The binder covers a largely helical face of the small subunit of exodeoxyribonuclease 7 from a Clostridiaceae bacterium. Leucines, an isoleucine and a tyrosine make this surface hydrophobic, with glutamates and basic residues around it.

Target sequence: MDSENYNELSYEEAVSELEAIIRKLENGQVGLEESLELYKNGTLLARICGDKLAEAERQIMILSKSADGNVSEQSFDVNDDEKVIQ

The starting design is a 91-residue minibinder: MSISEEEIQLRMAKALAKAFADEEAGDIIYDAARKKGGGKKGEQRAEELRRLFKEAADDEDALKELAELLKDEDFLQFLLQAVAEYAKEKR

Structure prediction before any mutation:
Amino acid sequence: MDSENYNELSYEEAVSELEAIIRKLENGQVGLEESLELYKNGTLLARICGDKLAEAERQIMILSKSADGNVSEQSFDVNDDEKVIQ
Amino acid sequence: MSISEEEIQLRMAKALAKAFADEEAGDIIYDAARKKGGGKKGEQRAEELRRLFKEAADDEDALKELAELLKDEDFLQFLLQAVAEYAKEKR
């Protein structure tokens, strides 16, 4: 239960730790107190994994703009009943 | 993985519900919630929580309700304290 280190993990390490927590929780061989601690730590890790992924996506977008040499934005219109737009 | 935070939370909440579904765990939750709430309102809340944990493994609406409660840090601390007090009495 070393939750203070979770932010220092890489994305891959955080995902691996989250998977280990989920396996322990679903296994059902841990006691009630440990189950609650695993839930708490798993929730924190899930948040951290999401944050790391979102940051990586922003970095990819920044690099894409730099490679083009200008700023361009692309959007898709969303119609009421048609979800696939090409 | 193609993982939404919500799907992970529901998966973990379901596993937690299974851990808390037996009669002994249900009694722990009931007693702690009744003591905290007091009176008739406390008894109603205690029964609601016991039922929620018992049903969440098999009822998607119950699972979603439980998962929403578990987002509340105060609720999680309440459960931790309830289990810790029970463990002290079992020594």

It meets the target mainly through helices 1 and 5. Below, mutated positions are the binder's, and the residues they touch are the target's. Each variant is compared with the working design, the best so far, and its mutations are dropped unless stated otherwise. All structures and changes in binding are computed predictions, unconfirmed by measurement.

The first variant changes Q to M at position 9 and V to S at position 83. Q9 grazes Y39, while V83 rests against L32, E33 and L36. The pair ranks lower. M9 reaches T43, but S83 loses L36, and a small polar side chain may suit this leucine patch poorly.

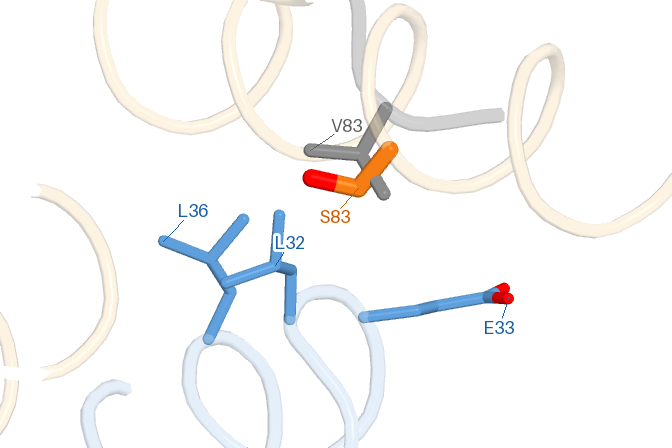
V to S at position 83 beside target L32, E33 and L36, with the old side chain gray, the new one orange and target residues blue. Here and below, any dashes link polar atoms that lie close in one sampled model; some don't hold up in repeat predictions, and the text doesn't count them.

Next come L to M at position 16, Q to F at position 77 and L to D at position 80. L16 lies against S35, L36 and Y39, Q77 brushes K40, and L80 covers L36 and E37. This variant ranks worse. M16 keeps its neighbors, F77 finds no lasting partner, and D80 forms a salt bridge with K40. Binder F20 and V83 both lose L36, so a charge beside that leucine may disturb the packing.

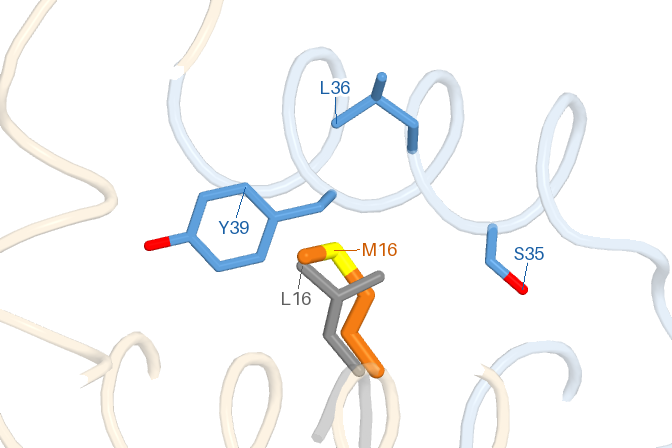
L to M at position 16, with target S35, L36 and Y39.

R to E at position 11 is paired with L to Q at position 76. R11 lies along I22 and makes a salt bridge with E26, and L76 touches Y39. The combination is predicted to be damaging. Q76 only skims Y39 and K40, while E11 puts a negative charge near E26, probably turning attraction into repulsion.

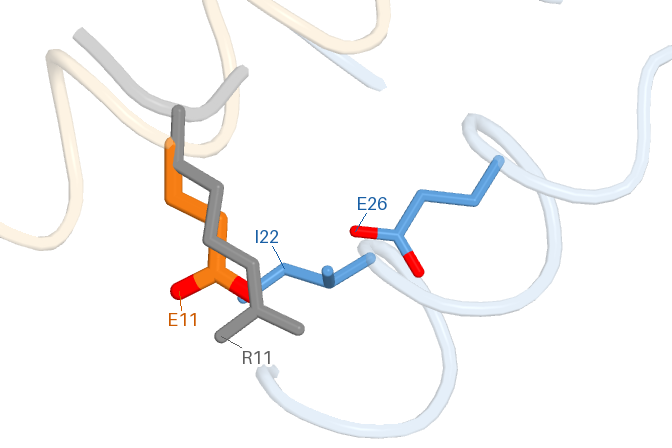
R to E at position 11, with target I22 and E26.

Another variant takes M to E at position 12 and A to G at position 25. M12 sits among I22, L25, Y39, G42 and T43, and A25, on helix 2, touches L32. It ranks far lower, and the binder cannot be placed reliably. Burying a carboxylate in that hydrophobic hollow is a likely cost, though glycine could also weaken helix 2.

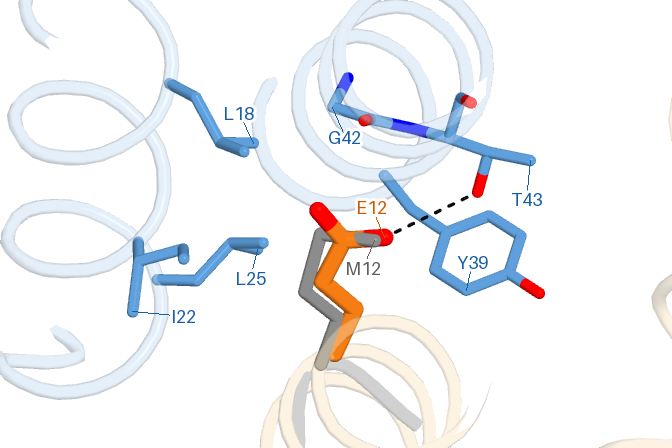
M to E at position 12, with target L18, I22, L25, Y39, G42 and T43.

Q to L at position 9 and Q to N at position 77 replace glutamines that lightly touch Y39 and K40, respectively. The ranking is essentially unchanged. L9 meets T43, N77 stays marginal, and binder V83 slips off L36. Both mutated sites appear peripheral.

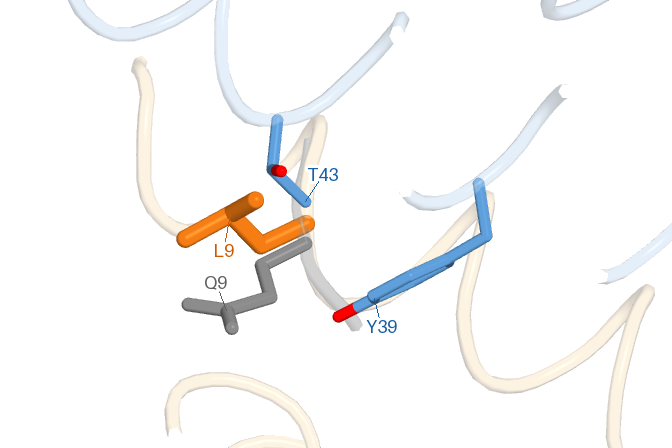
Q to L at position 9, with target Y39 and T43.

R to Q at position 11 comes with A to I at position 19 and L to S at position 76. R11 contacts I22 and E26, A19 just reaches L32 and S35, and L76 leans on Y39. The set is predicted to be tolerated. Q11 keeps I22 and hydrogen-bonds to E26, I19 meets G28 and S35, and S76 has no persistent contact. A neutral donor may be enough for E26, although gains and losses could be cancelling.

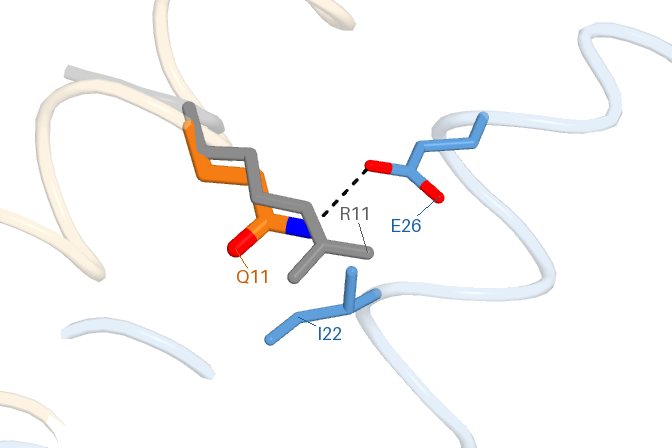
R to Q at position 11, with target I22 and E26.

The next mutations are A to Y at position 15, A to N at position 19 and L to F at position 79. A15 faces L25 and E26, A19 skims L32 and S35, and L79 touches L36. Together they rank worse. N19 meets S35, F79 retains L36, and Y15 extends to I22. Binder R11 loses both I22 and its salt bridge with E26, suggesting that the tyrosine crowds it out.

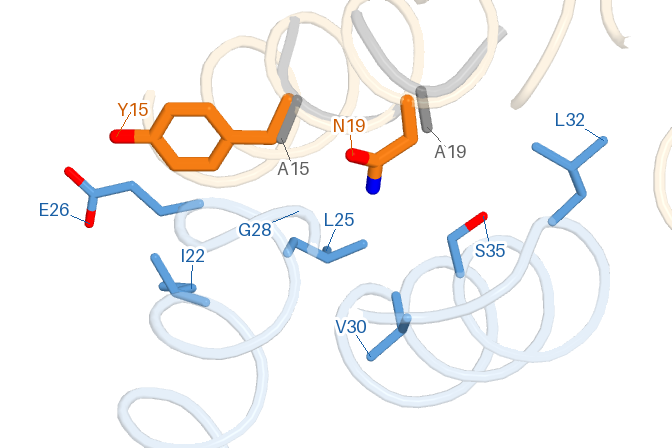
A to Y at position 15 and A to N at position 19, with target I22, L25, E26, G28, V30, L32 and S35.

R to K at position 11, M to F at position 12 and L to V at position 76 alter the partner of E26, the residue in the hollow and a neighbor of Y39. The variant ranks much worse, with no trustworthy binding geometry. A rigid ring may not fit where methionine does, but the three effects cannot be separated.

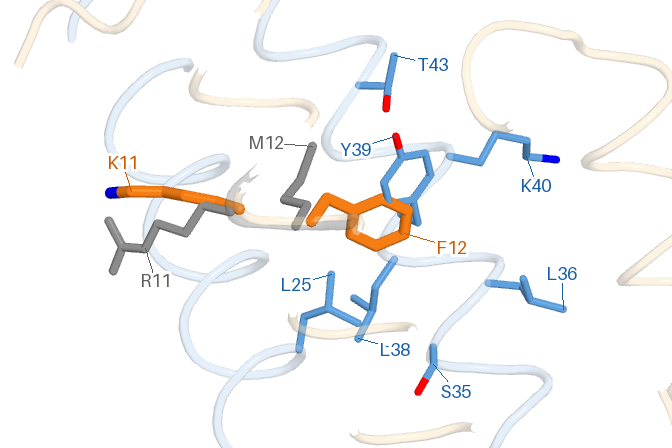
M to F at position 12 and R to K at position 11, laid onto the earlier design's pose, with target L25, S35, L36, L38, Y39, K40 and T43.

Q to E at position 9 accompanies V to A at position 83. Q9 grazes Y39, and V83 contacts L32, E33 and L36. The result ranks lower. E9 only brushes Y39 and T43, and A83 loses L36. That loss is harmless in the L9 variant, so reduced hydrophobic bulk at position 83 may matter more than this particular contact.

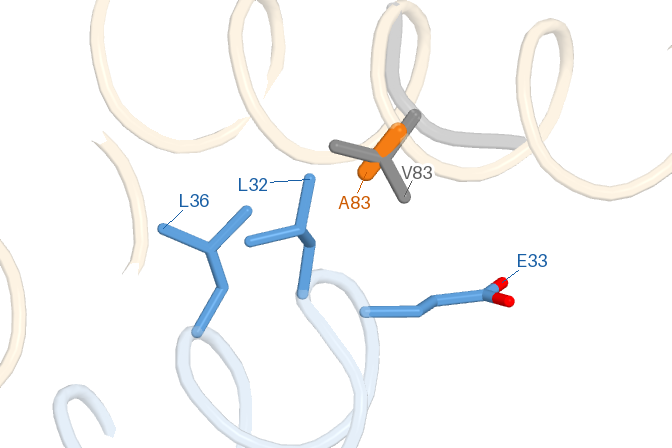
V to A at position 83, with the old binder laid onto the new pose beside target L32, E33 and L36.

A to R at position 19 and A to K at position 84 replace an alanine that skims L32 and S35 and another with no regular partner. This pair ranks higher, and both mutations enter the working design. R19 hydrogen-bonds to the V30 backbone and lies against G31 and L32, while K84 forms a salt bridge with E33. Binder M1 gains L18 as V83 loses L36. The long basic side chains probably help by reaching polar groups that alanine cannot, though neither is tested alone.

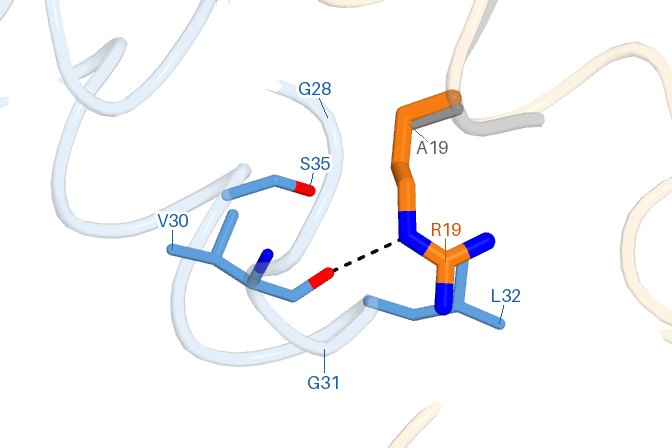
A to R at position 19, with target G28, V30, G31, L32 and S35.

The following variant combines E to S at position 5, F to Y at position 20 and A to N at position 25. E5 touches A46, F20 covers L32 and L36, and A25 meets L32. It ranks far worse. Those contacts persist, and Y20 adds a hydrogen bond to the L32 backbone, but binder M1 loses L18 and Q9 loses a hydrogen bond to Y39. Polar groups crowding L32 may be costly to bury.

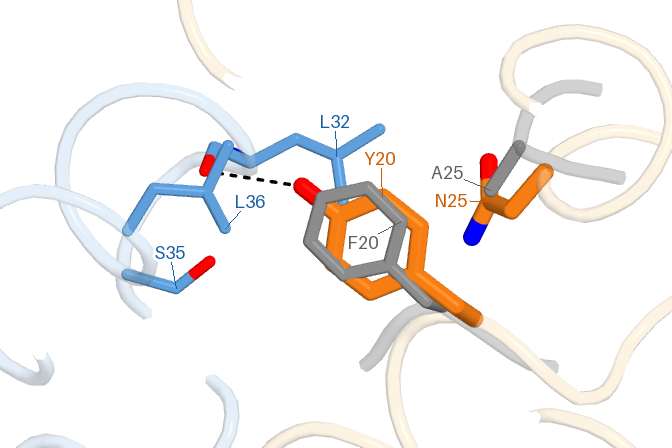
F to Y at position 20 and A to N at position 25, with target L32, S35 and L36.

A to V at position 15 joins L to M at position 16. A15 faces L25 and E26, and L16 contacts S35, L36 and Y39. The pair is predicted to be strongly damaging. Both positions keep their partners and binder R19 gains a hydrogen bond to S35, so contacts do not explain the drop. Valine's branching may strain a tightly fitted helix.

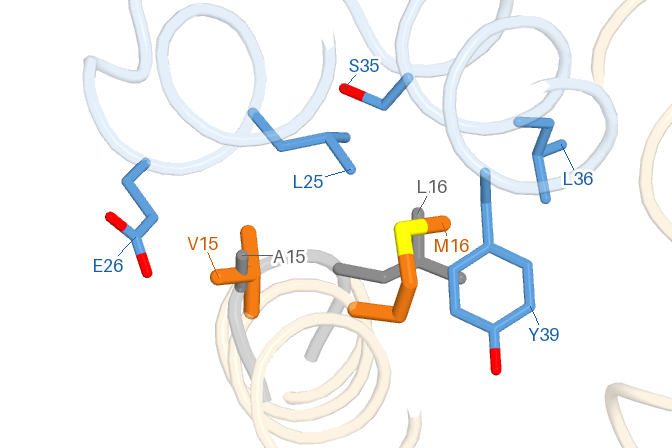
L to M at position 16 and A to V at position 15, with target L25, E26, S35, L36 and Y39.

Helix 1 then takes I to T at position 8, Q to N at position 9 and M to L at position 12. In the working design, I8 touches L18, Q9 hydrogen-bonds to Y39, and M12 contacts I22, L25, Y39 and G42. The trio is predicted to be advantageous and is carried forward. T8 spans L18 and A46, N9 shifts to T43, and L12 trades L25 for T43. Binder M1 leaves L18, and R11 lies less closely against E26. Leucine may fill the hollow without glutamate's charge or phenylalanine's bulk, but no single mutation can be credited.

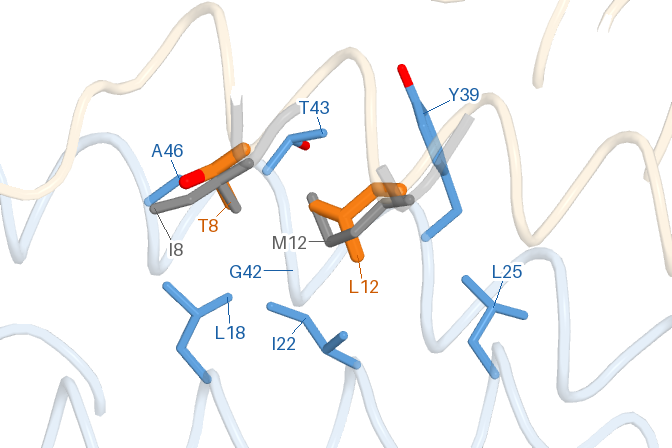
M to L at position 12 and I to T at position 8, with target L18, I22, L25, Y39, G42, T43 and A46.

L to V at position 76 and Q to D at position 77 change a residue touching Y39 and one now without a stable partner. The variant ranks about level. V76 moves to K40, D77 forms a salt bridge with it, and binder R11 settles against E26 again. A salt bridge at this edge may add little in competition with water.

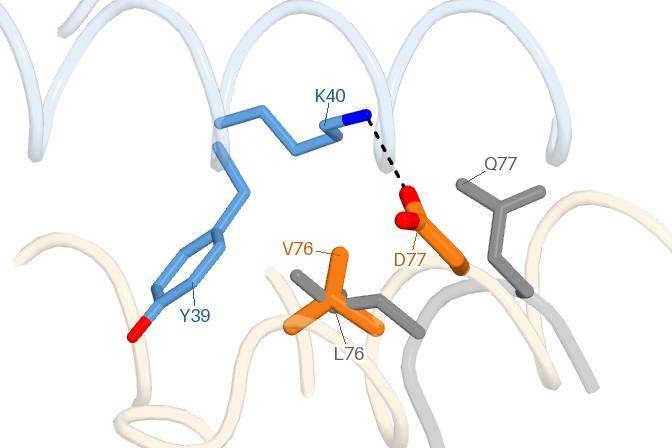
L to V at position 76 and Q to D at position 77, with target Y39 and K40.

Q to D at position 77 returns with A to D at position 25 and L to I at position 80. Q77 is unengaged, A25 touches L32, and L80 covers E33 and L36. This set ranks lower. D77 again pairs with K40, D25 stays against L32, and I80 trades E33 for E37, while binder L76 gains K40 and V83 regains L36. Since D77 is tolerated in the previous variant, suspicion falls on the charge beside L32 or isoleucine's altered shape.

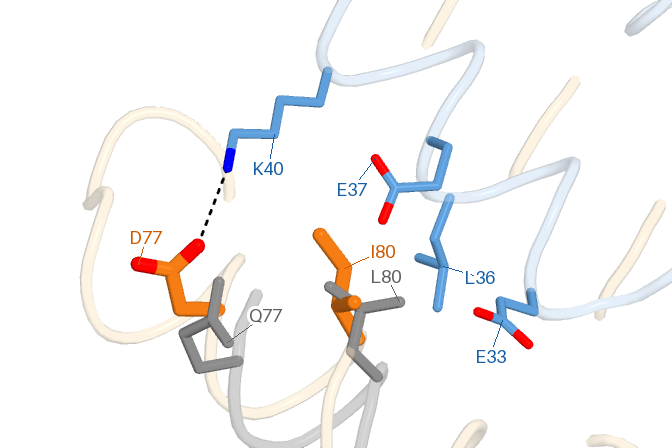
L to I at position 80 and Q to D at position 77, with target E33, L36, E37 and K40.

A to P at position 15 is tried with L to F at position 79. A15 lies against L25 and E26, and L79 against L36. The variant ranks much lower. Both keep these partners, while binder N9 loses T43 and L80 gains E37. Proline lacks the backbone hydrogen a helix needs and probably distorts helix 1, though F79 may contribute.

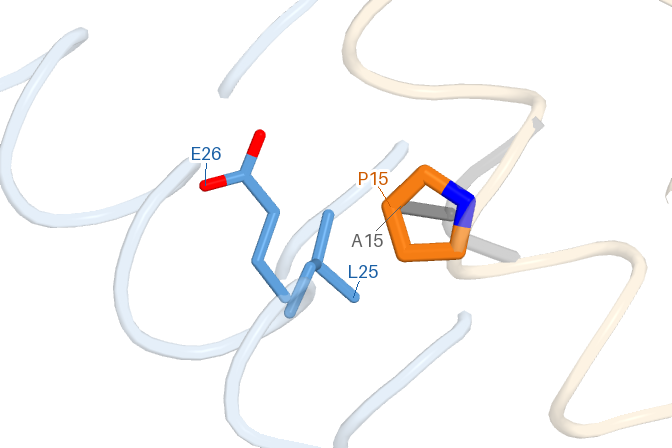
A to P at position 15, with target L25 and E26.

S to I at position 2 and K to R at position 64 affect a loop residue that grazes L53 and a helix 4 residue with no consistent target contact. They are predicted to be tolerated, without a gain. I2 only brushes V15 and L18, and R64 remains unengaged, so both probably lie too far out to matter.

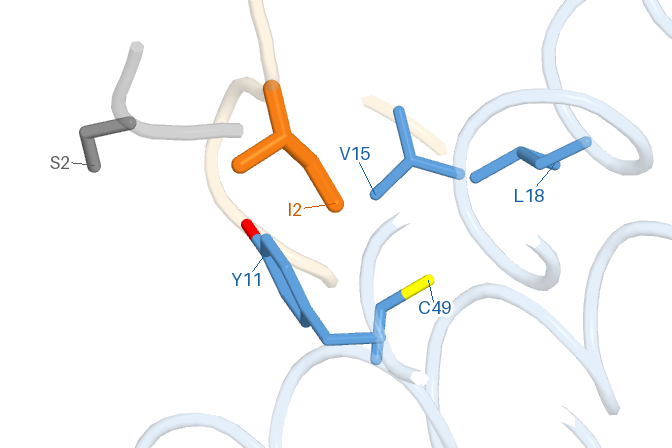
S to I at position 2, with the old binder laid onto the new pose beside target Y11, V15, L18 and C49.

The best design overall carries T8, N9, L12, R19 and K84. It ranks higher than the start, and its interface is predicted with confidence: MSISEEETNLRLAKALAKRFADEEAGDIIYDAARKKGGGKKGEQRAEELRRLFKEAADDEDALKELAELLKDEDFLQFLLQAVKEYAKEKR

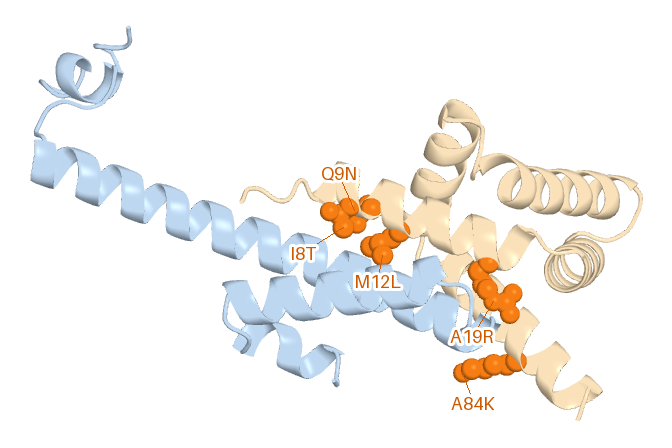
The whole final complex, with the target pale blue, the binder pale orange and side chains that differ from the start as orange spheres.

The predictions favor a close-fitting hydrophobic center, although every lesson here comes from grouped mutations. Binder position 12 suits leucine or methionine in the hollow formed by target I22, Y39, G42 and T43, and position 15 suits alanine against target L25 and E26. Binder L16, F20, A25, L79, L80 and V83 cover the target's L32 and L36 patch, and every variant that replaces one ranks lower.

Around that center, the predictions favor complementary polar groups: binder arginine or glutamine at position 11 for target E26, arginine at 19 for the target's V30 backbone, and lysine at 84 for target E33. Binder positions 9, 76 and 77 are more permissive. The predictions argue against an acid facing target E26, charge or an aromatic ring at binder position 12, larger residues or proline at 15, smaller residues at 83, and added polarity against the target's leucine patch.